# Antibody Fv edits against an actinomycete helix-turn-helix protein

The target, a helix-turn-helix protein from Actinomycetes, had this sequence: MVRLPLSPSEVDRGKRLGMALRRGRGARSILDTALAAGISPETLRKIETGRIATPAFPTIAAVADAIGLSLDEVWAEVREPEQRRSA

The starting antibody Fv was: VH: EVQLVESGGGVVQPGGSLRLSCVASGFTFSRTAFNWVRQAPGKGLEWVAFVRRRGTKQYYAESVRGRFTISRDDSKNTVFLQMDSLRPEDTAIYYCAKGGSPGSPYYGLEFLDHWGQGTLVTVSS VL: QSALTQPASVSGSPGQSITISCTGTSSDVEDLDFVSWYRQHPGEAPKAIIFDVSKRPSGISNRFSGSKFGNTASLTISGLQAEDEADYYCAALVSPQRLLFGGGTKVTVL

Numbering runs sequentially along each chain. Binder residues are labelled heavy or light, and all others belong to the target.

The site included a basic helical stretch carrying Arg22, Arg23 and Arg25, the following loop from Gly26 to Ser29, and an acidic patch formed by helical Glu73 and Glu77 with loop residue Glu80. Initially, CDR-H2 faced the acidic patch, CDR-L1 met the basic stretch and its loop, and CDR-H3 touched both sides. All structures and binding effects were computed rather than measured, so however plausible, they remain predictions.

## Heavy R53N

Heavy Arg53, in CDR-H2, formed salt bridges with Glu77 and Glu80. Its replacement by asparagine underperformed the starting design by a wide margin in silico. The mutant could not be placed reliably on the target, probably because a short, neutral amide offered neither the reach nor the charge for this acidic patch.

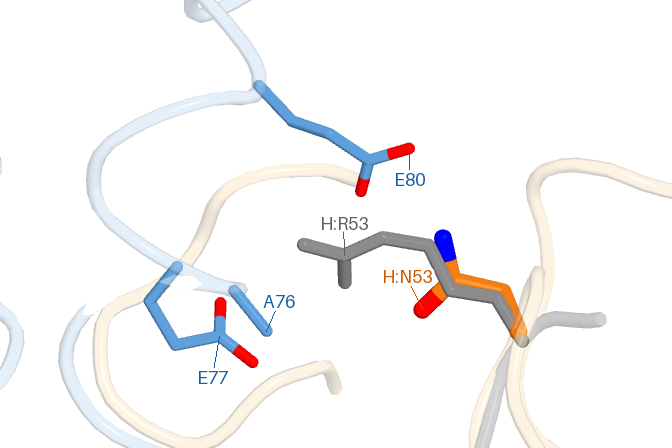
Heavy R53N is overlaid on the earlier pose near Ala76, Glu77 and Glu80, with the old side chain gray, the new orange and target residues blue. Dashes in these pictures mark polar contacts in a single prediction; some don't hold up in repeat predictions, and the text doesn't count them.

## Light L93D

Light Leu93, in CDR-L3, made a backbone-to-backbone hydrogen bond with Ala27. The aspartate mutant was far inferior to the starting design by the score and yielded no dependable pose. Aspartate has the same backbone groups, so the likely problem was a charged side chain in a space suited to leucine.

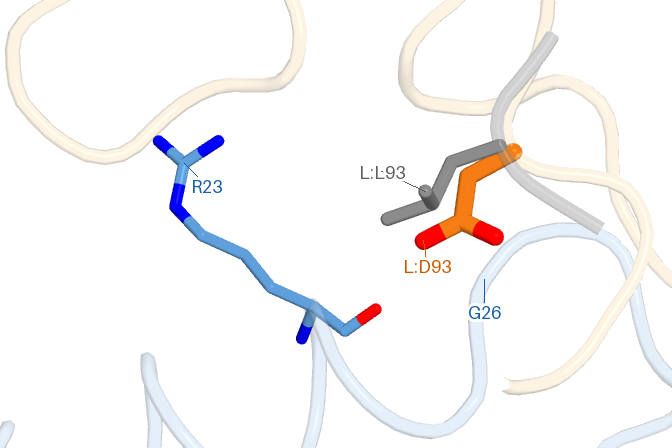
Light L93D is overlaid on the earlier pose beside Arg23 and Gly26.

## Heavy E110Q

Heavy Glu110, in CDR-H3, formed a salt bridge with Arg23. Changing it to glutamine outperformed the starting design in silico, and this mutant became the running best.

Heavy Gln110 packed against Arg23 and hydrogen-bonded to both its side chain and backbone. Light Leu93 gained contact with Gly26, although light Pro96 and Gln97 lost contacts. An amide can donate as well as accept hydrogen bonds, which may have suited this spot better than a charge.

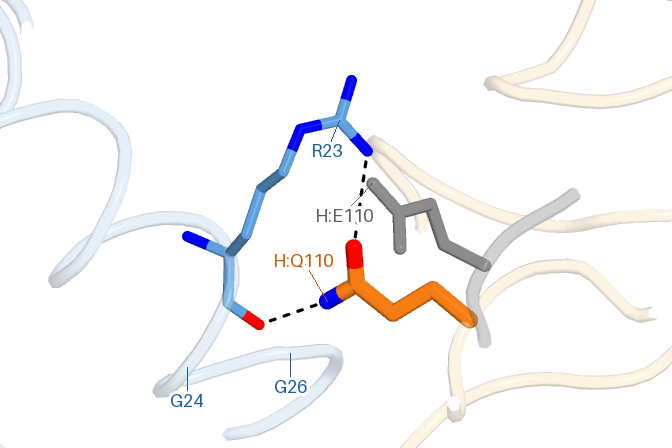
Heavy E110Q is shown with Arg23, Gly24 and Gly26.

## Light P96L

Light Pro96, in CDR-L3, now only grazed Arg28, Ile67 and Gly68. With leucine there, the mutant fell far below the running best by the score, and its placement was uncertain. Such light contacts hardly explained the loss; proline may instead have held the loop in shape.

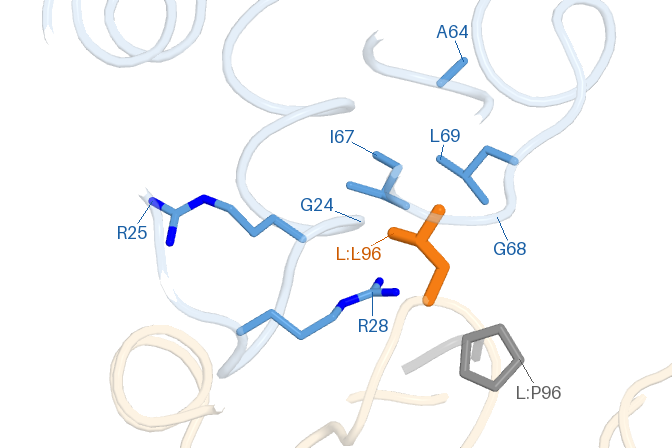
Light P96L is overlaid on the earlier pose near Gly24, Arg28, Ile67 and Gly68.

## Heavy P105L

Heavy Pro105, in CDR-H3, had no consistent target contact. Leucine proved superior by the score and was carried forward. The backbone of heavy Leu105 hydrogen-bonded to Glu77, and heavy Arg53 regained a salt bridge with Glu80. Removing proline frees a backbone NH, which plausibly allowed the bond to Glu77.

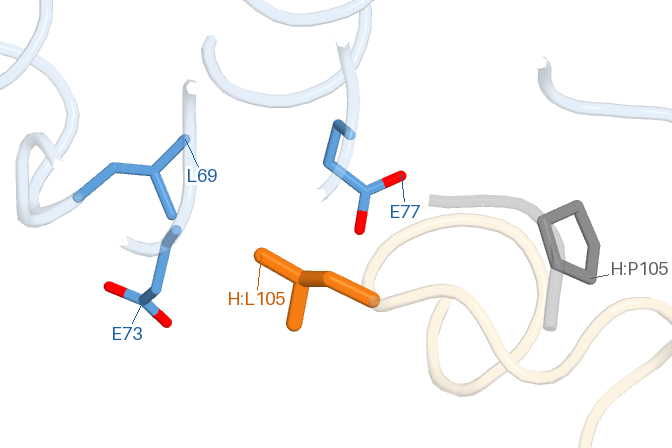
Heavy P105L is shown near Leu69, Glu73 and Glu77, with the old binder overlaid on the new pose.

## Heavy L105M

Heavy Leu105, with its backbone bond to Glu77, was next changed to methionine. The mutant underperformed the running best in silico. Heavy Met105 merely brushed Glu77, so a free NH was apparently insufficient. Branched leucine may have positioned the loop better than flexible methionine.

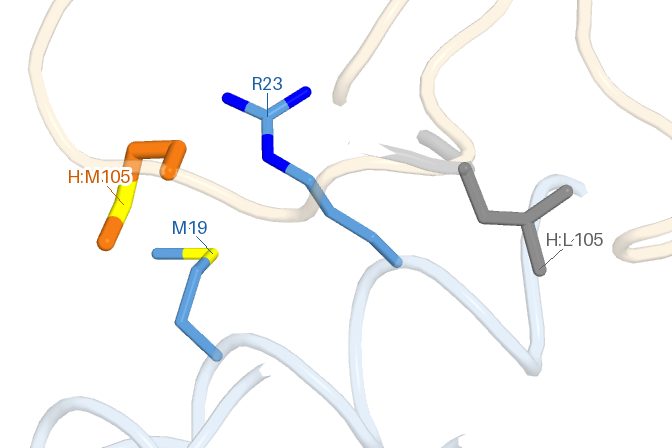
Heavy L105M is shown near Met19 and Arg23, with the old binder overlaid on the new pose.

## Light Q97N

Light Gln97, in CDR-L3, hydrogen-bonded to the backbones of Gly24 and Ile67 and lay against Leu69. Shortening it to asparagine was inferior by the score. Light Asn97 kept no lasting contact, and light Leu93 left Gly24. The same amide, one methylene shorter, probably could not reach the target backbone.

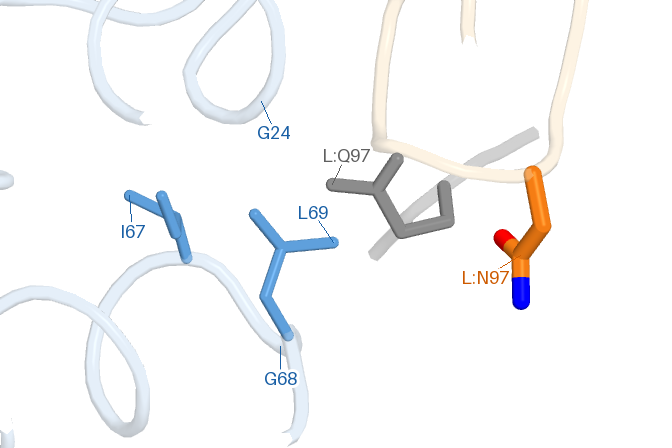
Light Q97N is shown with Gly24, Ile67, Gly68 and Leu69.

## Light S27D

Light Ser27, in CDR-L1, made a backbone-to-backbone hydrogen bond with Ser29 and also bonded to Asp32. In silico, aspartate underperformed the running best. Light Asp27 held neither contact, consistent with a hydroxyl donor giving way to a carboxylate repelled by Asp32.

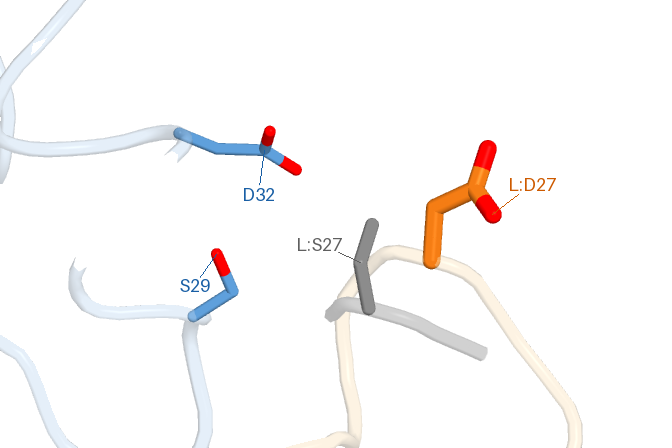
Light S27D is shown with Ser29 and Asp32.

## Heavy Q110E

Heavy Gln110, bonded to the side chain and backbone of Arg23, was reverted to glutamate. The result was far inferior by the score. The salt bridge with Arg23 returned, but the pose shifted and CDR-H2 lost contacts with Glu73 and Glu80. This again suggested that the amide's backbone bond mattered more here than charge pairing.

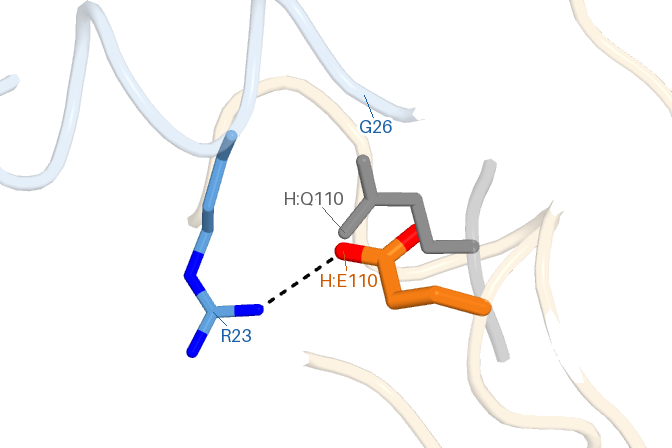
Heavy Q110E is shown with Arg23 and Gly26.

## Heavy R53N on the running best

In this background, heavy Arg53 paired with Glu80. Asparagine underperformed in silico, though less severely than in the starting design. Heavy Asn53 made no sustained contact, supporting the inference that this position needed a long, positive side chain.

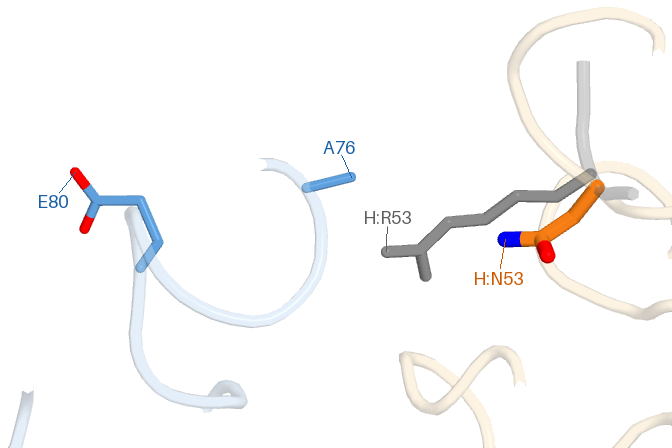
Heavy R53N is shown with Ala76 and Glu80.

## Light F51V

Light Phe51 was a framework residue without persistent target contact. The valine mutant underperformed the running best heavily in silico. Light Val51 likewise stayed clear of the target, yet light Ser27 lost its bonds to Ser29 and Asp32, and light Gln97 its bond to Ile67. Direct contacts could not explain this; the aromatic ring may have supported the binding loops.

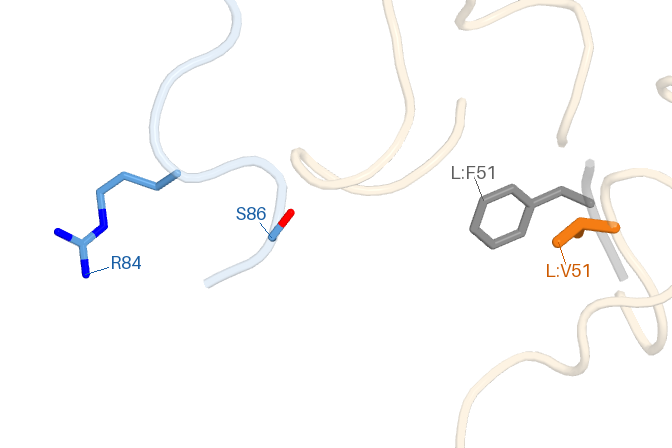
Light F51V is shown with Arg84 and Ser86.

## Heavy S104E, Y106R and Y107R

These edits all lay in CDR-H3. Heavy Ser104 skimmed Glu77 and Glu82. Heavy Tyr106 bonded to the Ala20 backbone and packed against Ala20, Arg23, Gly24, Leu69 and Glu77, while heavy Tyr107 packed against and bonded to Arg23. Together, the edits outperformed the running best in silico and were retained.

Heavy Glu104 packed against Met19 and Arg23, forming a salt bridge with the latter. Heavy Arg106 made a salt bridge with Glu77 and bonded to the backbones of Glu77 and Glu80, and heavy Arg107 rested on Glu77. The loop apparently matched the charges on both sides of the site, but no single edit could be credited.

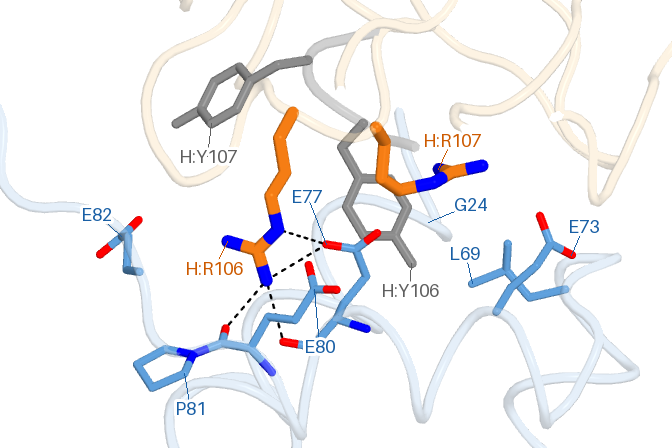
Heavy Y106R and Y107R are shown near Glu73, Glu77, Glu80 and Glu82, with the old binder overlaid on the new pose.

## Heavy R31K with light D28E and F34I

Heavy Arg31, in CDR-H1, had no regular target contact. In CDR-L1, light Asp28 sat near the like-charged Asp32, and light Phe34 packed against Arg22 and Arg23. By the score, the combined mutant was greatly inferior to the running best.

Heavy Lys31 remained out of contact, light Glu28 grazed Ala27 and Arg28, and light Ile34 still met both arginines. However, the pose moved and heavy Glu104 lost Arg23. Removing an aromatic face from beside the arginines may have contributed, but the edits were not tested separately.

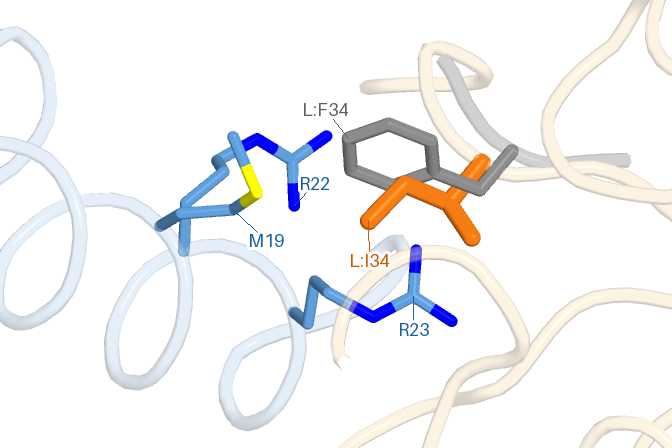
Light F34I is shown with Met19, Arg22 and Arg23.

## Heavy R52Y

Heavy Arg52, in CDR-H2, packed against Glu73 and formed a salt bridge with Glu77. Tyrosine performed about equally in silico, and the running best kept arginine. Heavy Tyr52 packed against Glu73 and Ala76 and hydrogen-bonded to Glu77, which seemingly compensated for the missing charge.

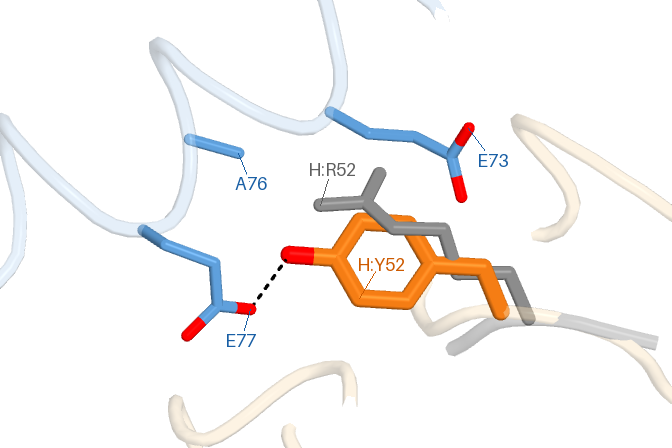
Heavy R52Y is shown with Glu73, Ala76 and Glu77.

## Heavy R53Y and S101P with light L93Y

Heavy Arg53 paired with Glu77 and Glu80, while heavy Ser101, in CDR-H3, had no stable contact. Light Leu93 packed against Gly24 and Gly26 and bonded to Ala27 through its backbone. This mutant underperformed the running best by a large margin in silico.

Neither heavy Tyr53 nor heavy Pro101 engaged the target, and light Tyr93 kept only the backbone bond. The binder shifted, separating heavy Glu104 from Arg23. Lost charge and altered packing were both plausible causes, but their shares were unresolved.

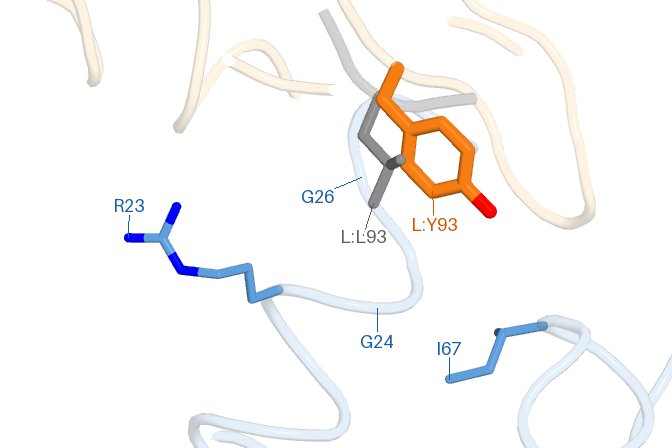
Light L93Y is shown with Arg23, Gly24, Gly26 and Ile67.

## Light L93I

Light Leu93, lying against Gly24 and Gly26 and bonded to Ala27, was changed to its isomer isoleucine. The mutant was far inferior by the score. The backbone bond survived, but the glycine packing disappeared, and in the altered pose heavy Lys57 and Tyr59 lost Glu73. Together with the aspartate result, this suggested that leucine's shape mattered beyond its hydrophobicity.

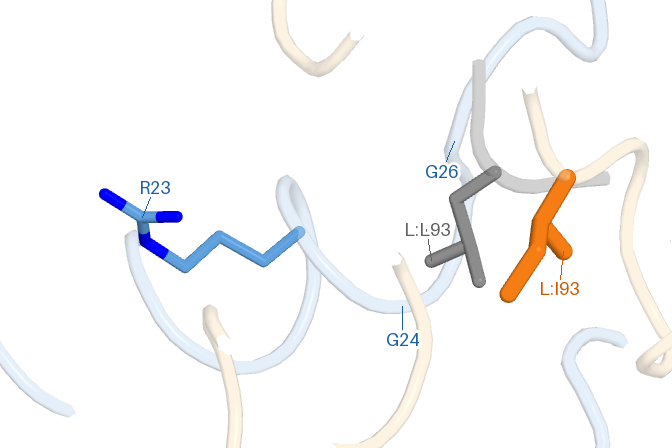
Light L93I is shown with Arg23, Gly24 and Gly26.

## Heavy E104F

Heavy Glu104 packed against Met19 and Arg23 and formed a salt bridge with Arg23. Phenylalanine underperformed the running best sharply in silico. Heavy Phe104 lay against Leu69 instead, with a backbone bond to Glu77. Heavy Leu105 gained packing, while heavy Arg107 and Gln110 lost some. The new hydrophobic contacts apparently could not replace the acidic anchor on Arg23.

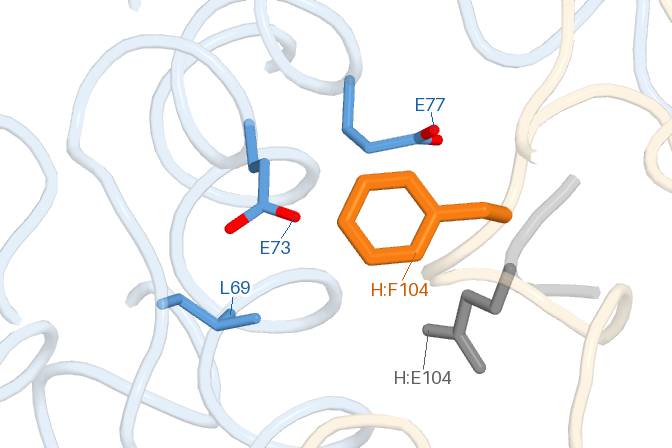
Heavy E104F is shown near Leu69, Glu73 and Glu77, with the old binder overlaid on the new pose.

## The best design and the target's preferences

The best design carried heavy S104E, P105L, Y106R, Y107R and E110Q, with the light chain unchanged. It far outperformed the start in silico and had a confidently predicted interface.

Its sequence was: VH: EVQLVESGGGVVQPGGSLRLSCVASGFTFSRTAFNWVRQAPGKGLEWVAFVRRRGTKQYYAESVRGRFTISRDDSKNTVFLQMDSLRPEDTAIYYCAKGGSPGELRRGLQFLDHWGQGTLVTVSS VL: QSALTQPASVSGSPGQSITISCTGTSSDVEDLDFVSWYRQHPGEAPKAIIFDVSKRPSGISNRFSGSKFGNTASLTISGLQAEDEADYYCAALVSPQRLLFGGGTKVTVL

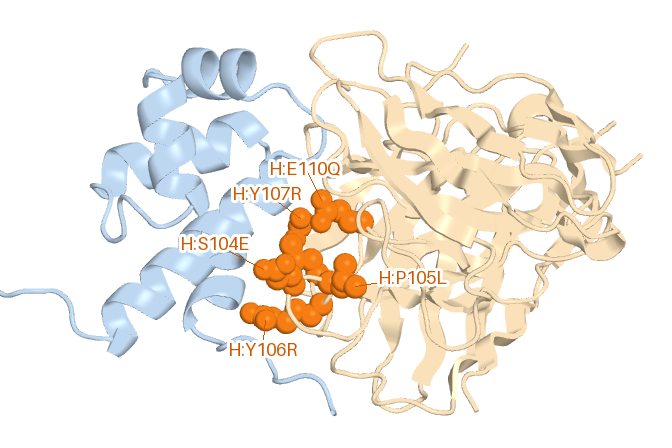
The final complex is shown with the target pale blue, the binder pale orange and the side chains that differ from the start as orange spheres.

The predictions favored matching charge on both sides of the site. Glu77 and Glu80 were met by arginines at heavy 53, 106 and 107, the last two tested only within a group of edits. Heavy 52 accepted arginine or tyrosine. The basic stretch paired with heavy Glu104 and light Asp31, Asp33 and Asp52, with light Phe34 packed alongside. Heavy 110 was the exception, where a neutral amide able to bond the Arg23 backbone was preferred to an acid.

Elsewhere, the predictions favored particular shapes: leucine at light 93 against the glycines and at heavy 105, full-length glutamine at light 97, and serine at light 27. They argued against an acid at light 27 facing Asp32, loss of charge at heavy 53, and an aromatic ring at heavy 104. They also favored keeping light Pro96 and Phe51, whose replacement was costly although they had little or no contact with the target.